Mutating a minibinder against a Sel1 repeat protein

The target is a Sel1 repeat family protein from Moritella sp. PE36.

Target sequence: MPEVVIKAEGDATYQFILAEAYEHGVEVKQDFSRAYYWNIKAGNSGIAAAQHQLGLYNLFCTEDLNKSIEWFLAAIDNGDNPESIFYLAYIAVHFADEESIRIEGVNKIKSMAVQGFPLAMLEFANLLKQGQYLSQDNKAAFLLYQDVVNRGYKPGLFELSLCYLDGIGVVKNRKMYLDILMKSANAGDKRAKRQLKYN

Starting binder sequence: MRRRRELTEEDEEEFDEIGRAYERMHSSVLDGDEFEKFFSLFLRRALRELQERFDLSDDEFDELFDELYDSDSDSGESIQELLRRFFRQ

Predicted starting complex, target first:
């Protein structure tokens, strides 16, 4: 790693390599704060994947929506990042003051879900479950969670397990809940591992 | 430690803001790895400010971080309630 650090001071690609190394603990101890430091440098250097990560940081950690939007827009401009497009719609749904903008966000998420984008499928299922800006439909939400899992998107396993726990579009079934929760944990979902720890 | 100052309206507001951000993260579509990363970064940022305001020792900081990070959504105690309890001791 020392020669990568030296090169990273002058090269955006190596800046992003260090961010990924610290995020995942590759050849270094995992360190999210150091990963963030290198993401700032890589994002400022025009790396779209780092700009996306900075969008997420400002959405969830600092709650600076203006900076979050700016970083997601930069990521789209520099790499056509569909996840950044999704999160702009997510911001519209959850944070816009005007109802018309929230509805546009819902329609965009629905459109991306119809195209098969897994994050949008999950979020659209959440919106159907809650009834936000559309009629609540627990059955549709359950089927959508099931569809995302059937497409191999493993984060959907956790959400599907909760449907059986809480009776969302399906009859409550503790056996199915635990079976699917175990599959989610075995797939690396730390929320599932945490829930199994306390059950 | 037990002679913490009285909680102000500003303190209560900050606890509520932390609780709202926690709820937003748990209702998001973040996958488990992204959730762990951003939740850890969020908590460390928030608790570092509280450490300075309330003069927490590093041991107290670590205790509060572990308690918040390991908090089960099914526990029945919100993050705001946990913070109020911790700082009223």
């Amino acid at each position: 790693m020392p020669e990568v650090v030296i090169k990273a001071e002058g090269d955006a690609t190596y800046q992003f390599i260090l961010a990924e190394a610290y995020e995942h603990g590759v050849e270094v101890k995992q360190d999210f704060s150091r990963a963030y430091y290198w993401n700032i440098k890589a994002g400022n250097s025009g790396i779209a994947a780092a700009q996306h990560q900075l969008g997420l940081y400002n959405l969830f950690c600092t709650e600076d929506l203006n900076k979050s939007i700016e970083w997601f827009l930069a990521a789209i401009d520099n790499g056509d990042n569909p996840e950044s497009i999704f999160y702009l719609a997510y911001i519209a749904v959850h944070f816009a003051d005007e109802e018309s903008i929230r509805i546009e966000g819902v329609n965009k998420i629905k459109s991306m879900a119809v195209q098969g984008f897994p994050l949008a499928m999950l979020e659209f299922a959440n919106l159907l479950k809650q009834g936000q800006y559309l009629s609540q439909d627990n059955k549709a939400a359950f089927l959508l969670y099931q569809d995302v899992v059937n497409r191999g998107y493993k984060p959907g396993l956790f959400e599907l397990s909760l449907c059986y726990l809480d009776g969302i579009g399906v009859v409550k079934n503790r056996k199915m809940y635990l079976d699917i929760l175990m599959k989610s944990a075995n797939a690396g979902d730390k929320r599932a591992k945490r829930q199994l720890k306390y059950n | 430690m037990r002679r913490r100052r009285e909680l102000t309206e500003e303190d209560e507001e900050e606890f509520d803001e932390i609780g709202r951000a926690y709820e937003r993260m748990h209702s998001s579509v973040l996958d488990g790895d992204e959730f762990e990363k951003f939740f850890s970064l969020f908590l460390r940022r928030a608790l570092r400010e509280l450490q300075e305001r309330f003069d927490l020792s590093d041991d107290e900081f670590d205790e509060l971080f572990d308690e918040l990070y390991d908090s089960d959504s099914d526990s029945g105690e919100s993050i705001q309630e946990l913070l109020r309890r911790f700082f009223r001791q």

All structures and effects on binding described here are a model's predictions, not experimental measurements.

The first variant makes two mutations in the binder's second helix, L41H and R45L. L41 rests against target F32 and Y57, and R45 against target T62. The pair is predicted to impair binding. H41 keeps the leucine's partners and adds target C61, while L45 leaves T62 for Y57 and C61. A polar histidine may suit this aromatic patch less well than leucine, though either mutation could be responsible. The starting design remains the parent sequence, on which each variant is built until one improves on it.

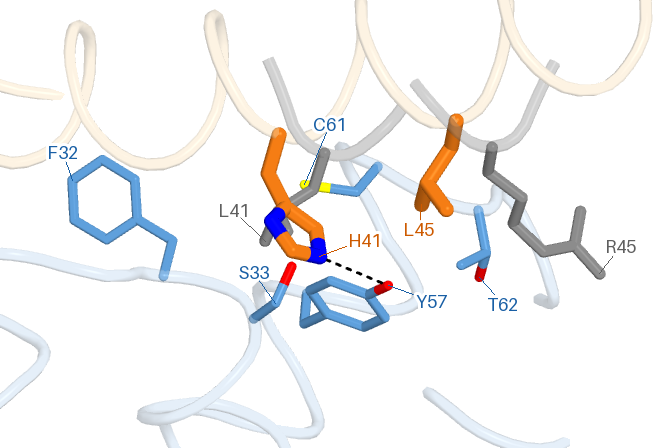
L41H and R45L near target F32, Y57, C61 and T62, with old side chains in gray, new ones in orange and target residues in blue. Throughout, dashed lines are the polar contacts of just the one model drawn; some don't hold up in repeat predictions, and the text doesn't count them.

The next variant combines R24Y and L41R. R24, in the first helix, forms a salt bridge with target E63, and L41 lies on target F32 and Y57. Together they are predicted to be strongly deleterious. The binder can no longer be placed reliably, so there are no new contacts to interpret. Removing a salt bridge and bringing a charge onto a hydrophobic patch could each be costly.

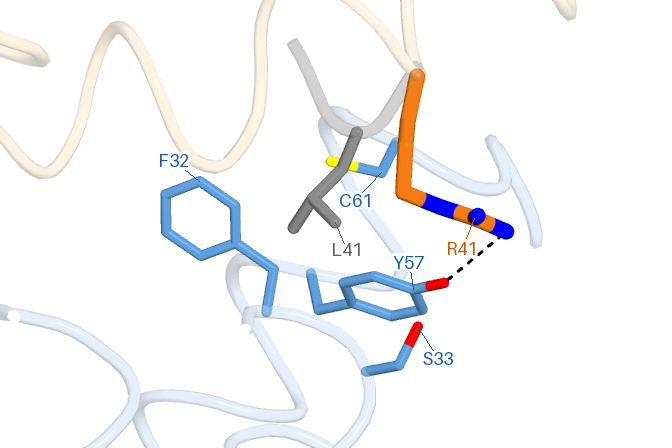
L41R with target F32, S33, Y57 and C61.

K37L alters a lysine in the second helix that lies along target E23 and F32, forms a salt bridge with E23 and hydrogen bonds to target Q53. This mutation is predicted to impair binding severely. Leucine still touches E23 and F32 but can make neither polar interaction, which suggests that hydrophobic contact alone is insufficient here.

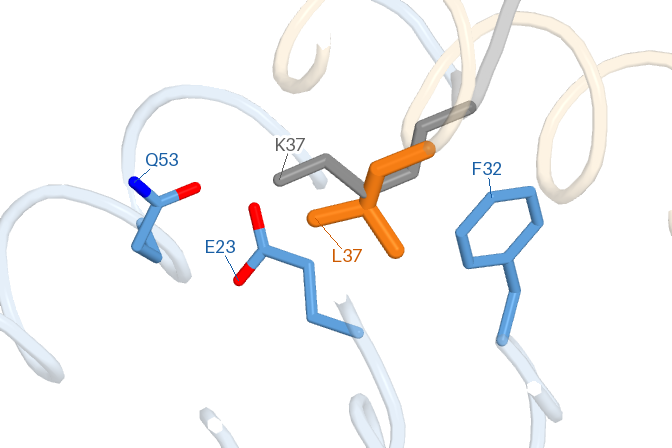
K37L with target E23, F32 and Q53.

L30K and E36K introduce lysines together. L30, in the loop between the first two helices, touches target F60, while E36, in the second helix, pairs with target K190. The predicted effect is highly deleterious, and the model finds no dependable binding arrangement. K30 would put a charge beside an aromatic ring and K36 would turn attraction into repulsion, but their effects cannot be separated.

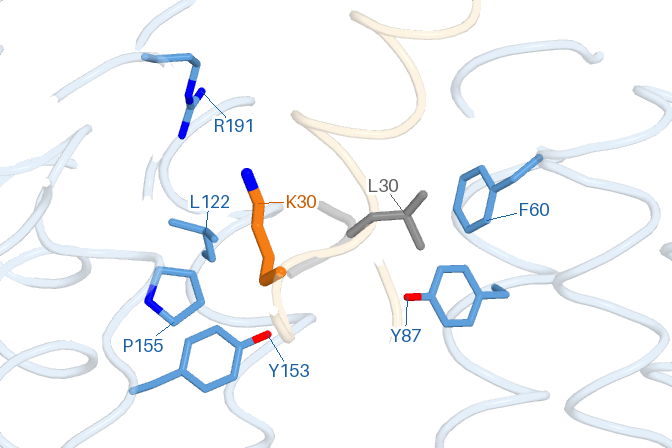
L30K amid target F60, Y87, L122, Y153, P155 and R191.

A21M lengthens a first-helix residue that has no consistent contact with the target. It is predicted to improve binding. Methionine reaches target C61, T62 and E63, and binder E34 gains a hydrogen bond to target Q53. The long, flexible side chain probably fills space that alanine leaves empty. A21M is carried forward into the parent sequence.

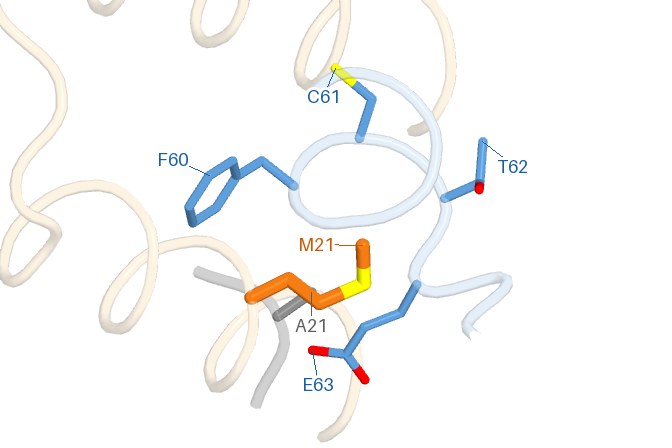
A21M beside target F60, C61, T62 and E63.

V29A and F38W shrink one side chain and enlarge another. V29, in the loop, sits among target F86, Y87, L119, L122 and E123, and F38, in the second helix, contacts target L56, Y57 and C61. The combination is predicted to be strongly deleterious. A29 retains only L122. W38 adds target Q53 and F60, but binder E34 loses its bond to Q53 and lies near the like-charged target E23. An underfilled pocket and a tryptophan that displaces its neighbors are both plausible causes.

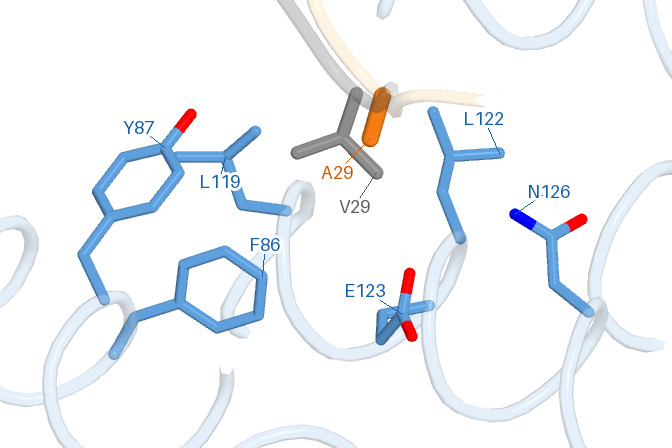
V29A with target F86, Y87, L119, L122, E123 and N126.

In S27P with R44A, the serine ends the first helix and grazes target N126, while the second-helix arginine has no stable partner on the target. This variant is predicted to impair binding. P27 meets target R191, and A44 stays out of contact. The adjoining loop rearranges, with binder V29 leaving target F86 and L119 for new contacts at F60 and Y87. Proline's constrained backbone may be responsible, although R44A could contribute.

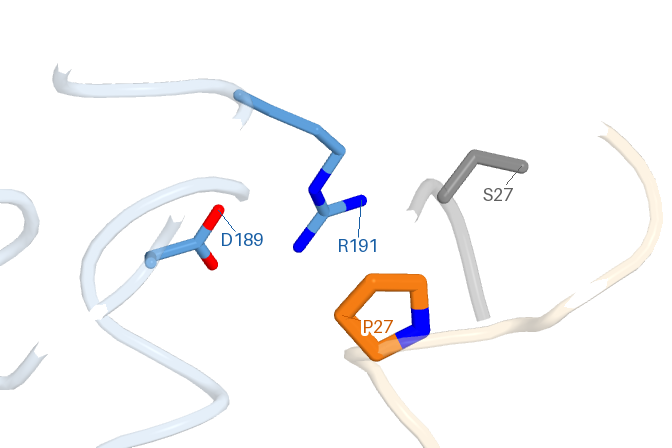
S27P near target D189 and R191, with the old binder laid onto the new pose.

K37Y places an aromatic residue where lysine engages target E23, F32 and Q53. The mutation is predicted to be neutral. Tyrosine keeps contact with E23 and F32, adds target A35, and hydrogen bonds to target N39 and the backbone of Y36. These bonds seem to compensate for the lysine's lost polar interactions, as leucine could not. With no gain, the parent sequence keeps K37.

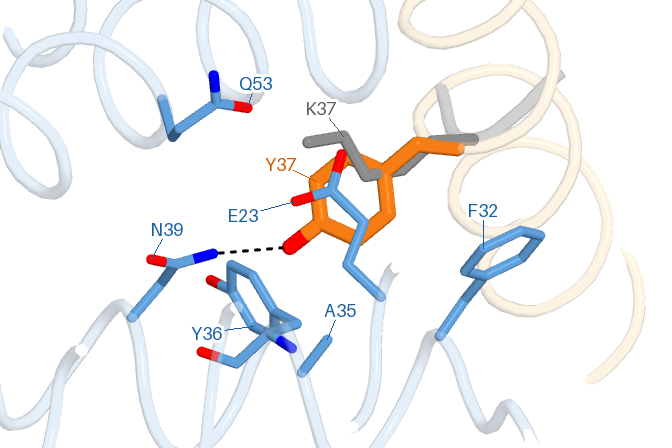
K37Y with target E23, F32, A35, Y36, N39 and Q53.

L30Y enlarges the loop leucine that rests on target F60, and is predicted to be deleterious. Tyrosine contacts target L119 instead, and the binder shifts. Despite new hydrogen bonds elsewhere, binder M21 loses target C61 and T62, and binder V29 loses F86. The ring apparently does not fit where leucine does.

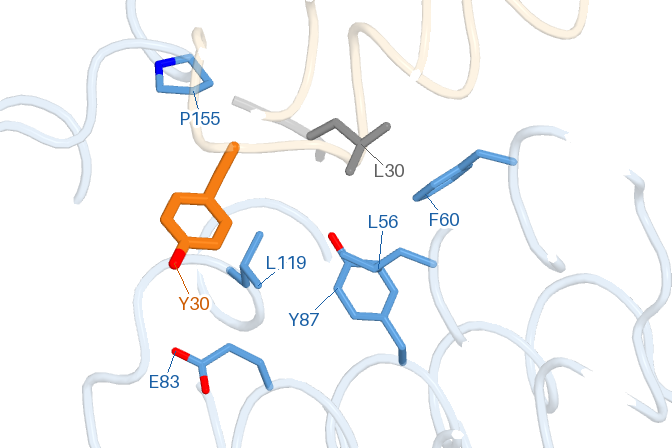
L30Y among target L56, F60, E83, Y87, L119 and P155.

The following variant pairs V29I with S73E. V29 occupies the pocket around target F86, L119 and L122, and S73, in the third helix, only brushes target R194. The predicted effect on binding is neutral. I29 keeps most of the valine's partners, exchanging F86 for target Y90, and E73 remains marginal. The pocket seems to tolerate a slightly larger branched side chain. Neither mutation is retained.

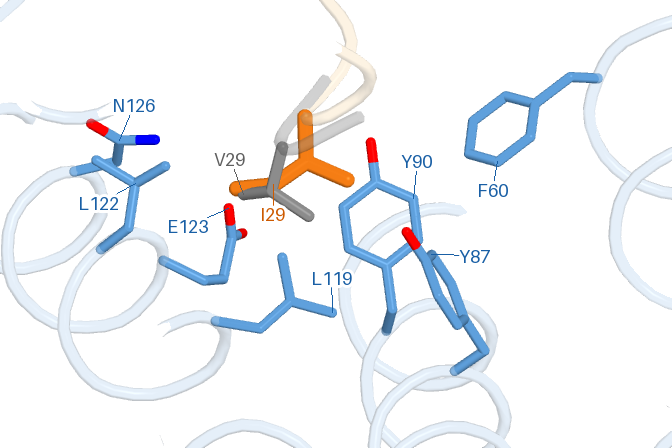
V29I with target F60, Y87, Y90, L119, L122, E123 and N126.

H26R and G32F flank the loop. H26, in the first helix, makes glancing contact with target R191, and G32, at the start of the second, has no consistent partner. The pair is predicted to be beneficial. The new binder F32 lies against target K154, P155, A187, G188 and D189, and the backbone of binder V29 gains a hydrogen bond to target Y153. R26 contacts R191 but also approaches the positive charge of target R194. Covering unused surface with phenylalanine is an appealing explanation, but neither mutation is tested alone. Both join A21M in the parent sequence.

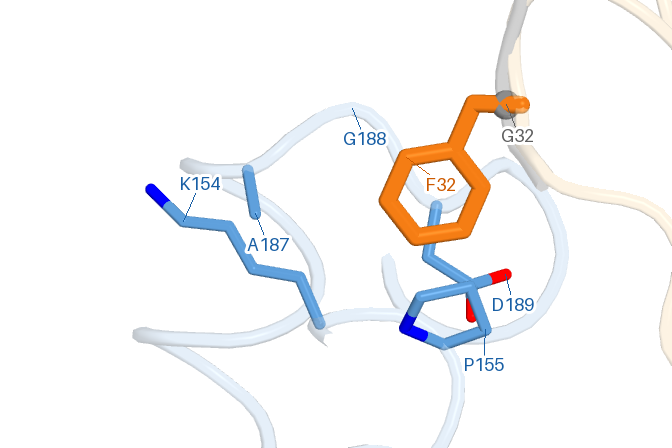
G32F with target K154, P155, A187, G188 and D189.

V29P replaces the loop valine, which now touches target F86, L119, L122 and E123 and bonds through its backbone to Y153. It is predicted to impair binding greatly. Proline makes no lasting contact, and the binder moves. With its restricted backbone and no amide hydrogen, proline probably cannot hold the loop in the shape this pocket requires.

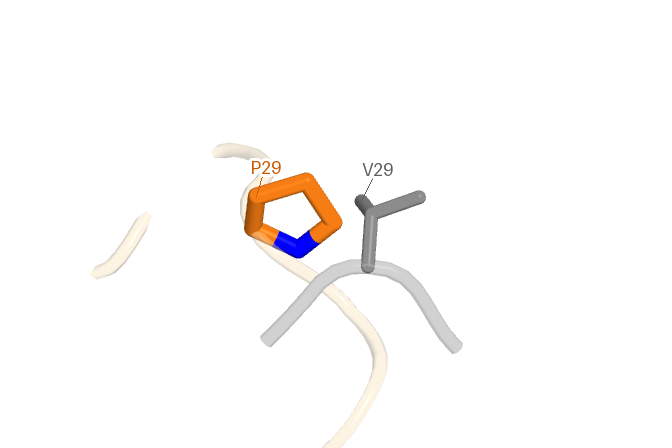
V29P, with the old binder laid onto the new pose and no target residue close enough to draw.

K37Y is next combined with F38I. K37 engages target E23, F32 and Q53, while F38 covers target L56, Y57 and C61. This variant is predicted to be highly deleterious. Y37 again hydrogen bonds to target N39, but I38 fails to reach C61, and binder V29 loses its bond to target Y153. Since K37Y was neutral in the earlier parent sequence, suspicion falls on the smaller isoleucine.

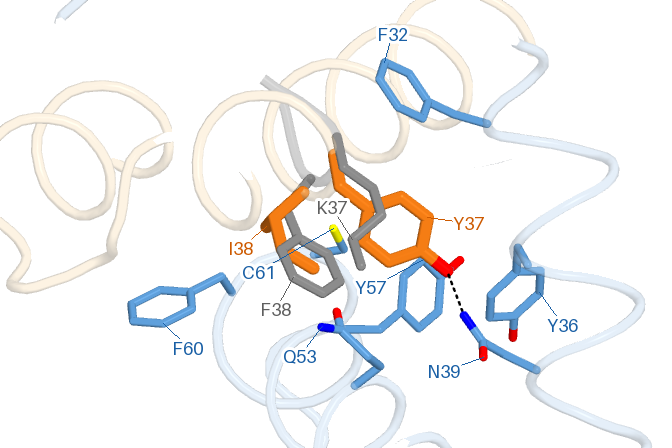
K37Y and F38I with target F32, Y36, N39, Q53, Y57, F60 and C61.

R20V changes a first-helix arginine with no steady partner on the target. The mutation is predicted to impair binding severely. Valine makes no contact either, and neighboring binder M21 loses target T62. The contacts do not explain so large an effect, although valine's low helix propensity may play a part.

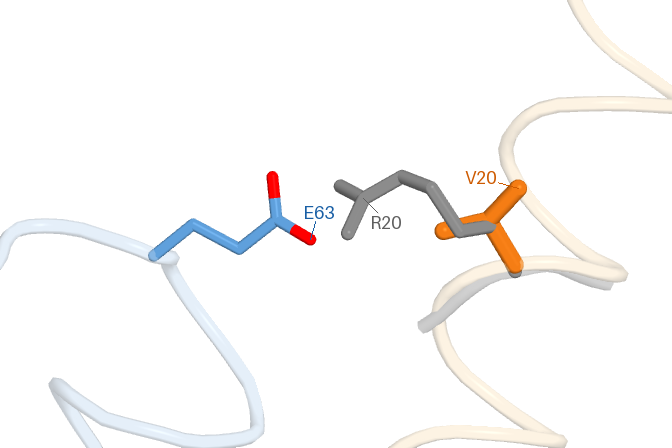
R20V near target E63.

K37Y now returns alone in the current parent sequence, again replacing the lysine that meets target E23, F32 and Q53. It is predicted to be neutral. Tyrosine hydrogen bonds to target N39 and the Y36 backbone as before, and K37 stays. This points to F38I as the damaging mutation in the earlier pair, at least alongside Y37.

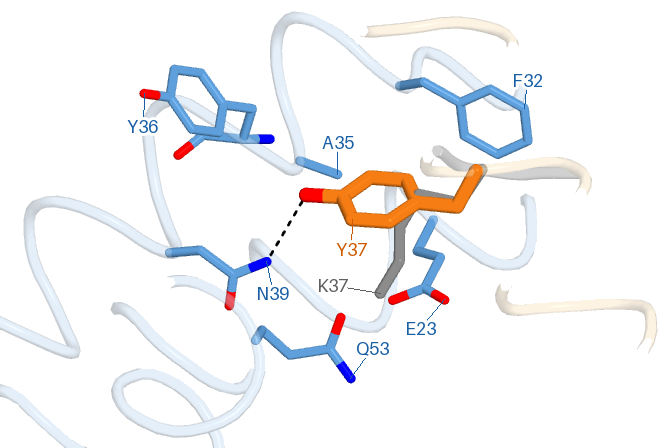
K37Y in the current parent sequence, with target E23, F32, A35, Y36, N39 and Q53.

F42I replaces a second-helix phenylalanine that touches target C61. Its predicted effect is strongly deleterious. Isoleucine keeps C61 and adds target F60, yet binder M21 loses both T62 and E63 on the target. The phenylalanine may help position the two helices around this stretch, a reminder that gaining a local contact need not improve the whole interface.

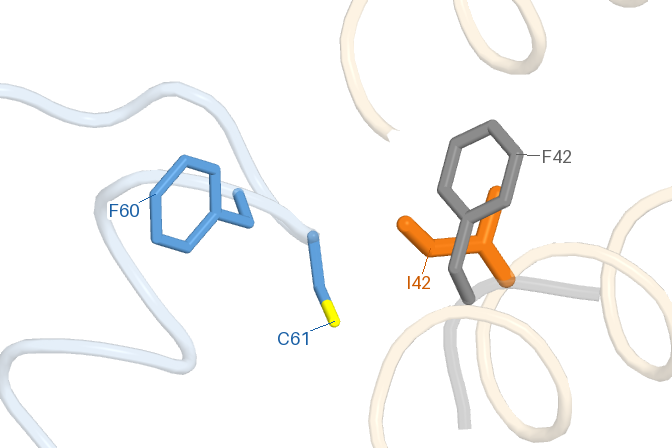
F42I with target F60 and C61.

V29P and L30M alter adjacent loop residues. V29 fills its pocket and bonds to target Y153, and L30 now contacts target L56 and F60. The pair is predicted to impair binding greatly. The binder shifts, leaving P29 with only target F86 and M30 with only F60. Proline alone was already very damaging, so little can be concluded about methionine.

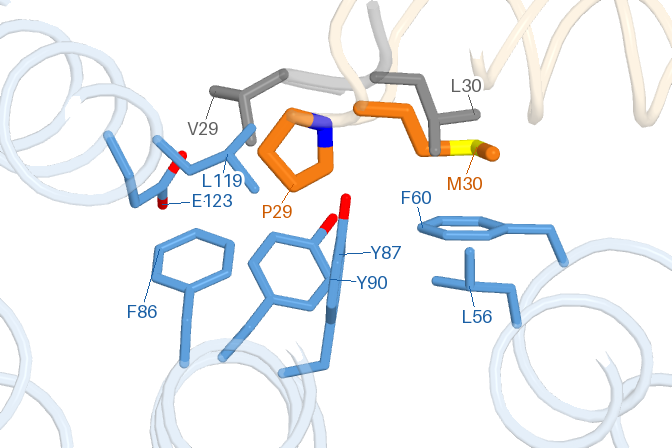
V29P and L30M with target L56, F60, F86, Y87, Y90, L119 and E123.

L41F and R44L both lie in the second helix, where L41 contacts target F32, Y36 and Y57 and R44 skims target S33. This variant is predicted to be deleterious. F41 trades Y36 for target E23, and L44 reaches target F32. The larger ring may fit less well than leucine, but the contacts give no clear cause, and R44 was also replaced in an earlier unfavorable pair.

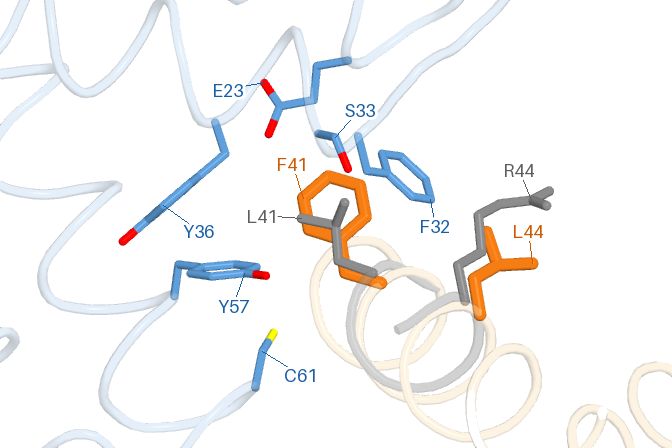
L41F and R44L with target E23, F32, S33, Y36, Y57 and C61.

The best design overall carries A21M, H26R and G32F. It has a confidently modelled interface and is predicted to bind much better than the starting design.

Final binder sequence: MRRRRELTEEDEEEFDEIGRMYERMRSSVLDFDEFEKFFSLFLRRALRELQERFDLSDDEFDELFDELYDSDSDSGESIQELLRRFFRQ

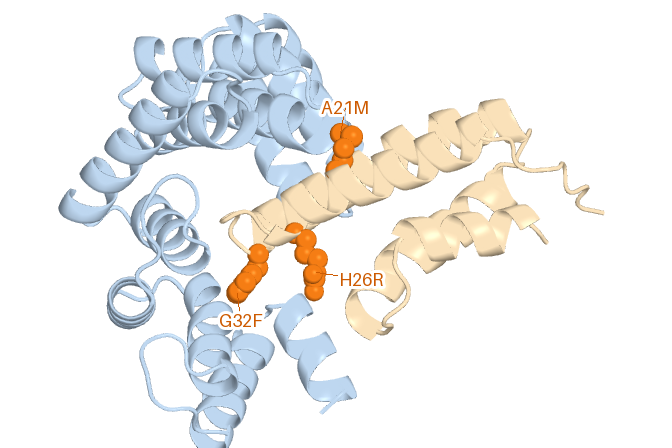
The whole final complex, with the target in pale blue, the binder in pale orange and side chains that differ from the start as orange spheres.

For this target, the predictions favor well-fitted hydrophobic side chains in the binder's loop and second helix. Position 29 suits valine or isoleucine against target L119 and L122, and position 30 suits leucine against target F60. Phenylalanines at 38 and 42 and leucine at 41 cover the surface around target Y57 and C61, though the evidence at 38 and 41 comes from paired mutations. The interface is extended by methionine at 21, reaching target T62 and E63, and by phenylalanine at 32 near target P155, supported only together with R26.

Position 37 appears to need both length and polar bonding, which lysine or tyrosine supplies. The salt bridges from binder R24 to target E63 and from binder E36 to target K190 seem worth keeping, although neither is tested alone. The predictions argue against proline in or beside the loop, tyrosine at 30, leucine at 37, isoleucine at 38 or 42 and, less certainly, charges at 30 or 41. They also favor keeping R20, which seems to matter even without steady contact with the target.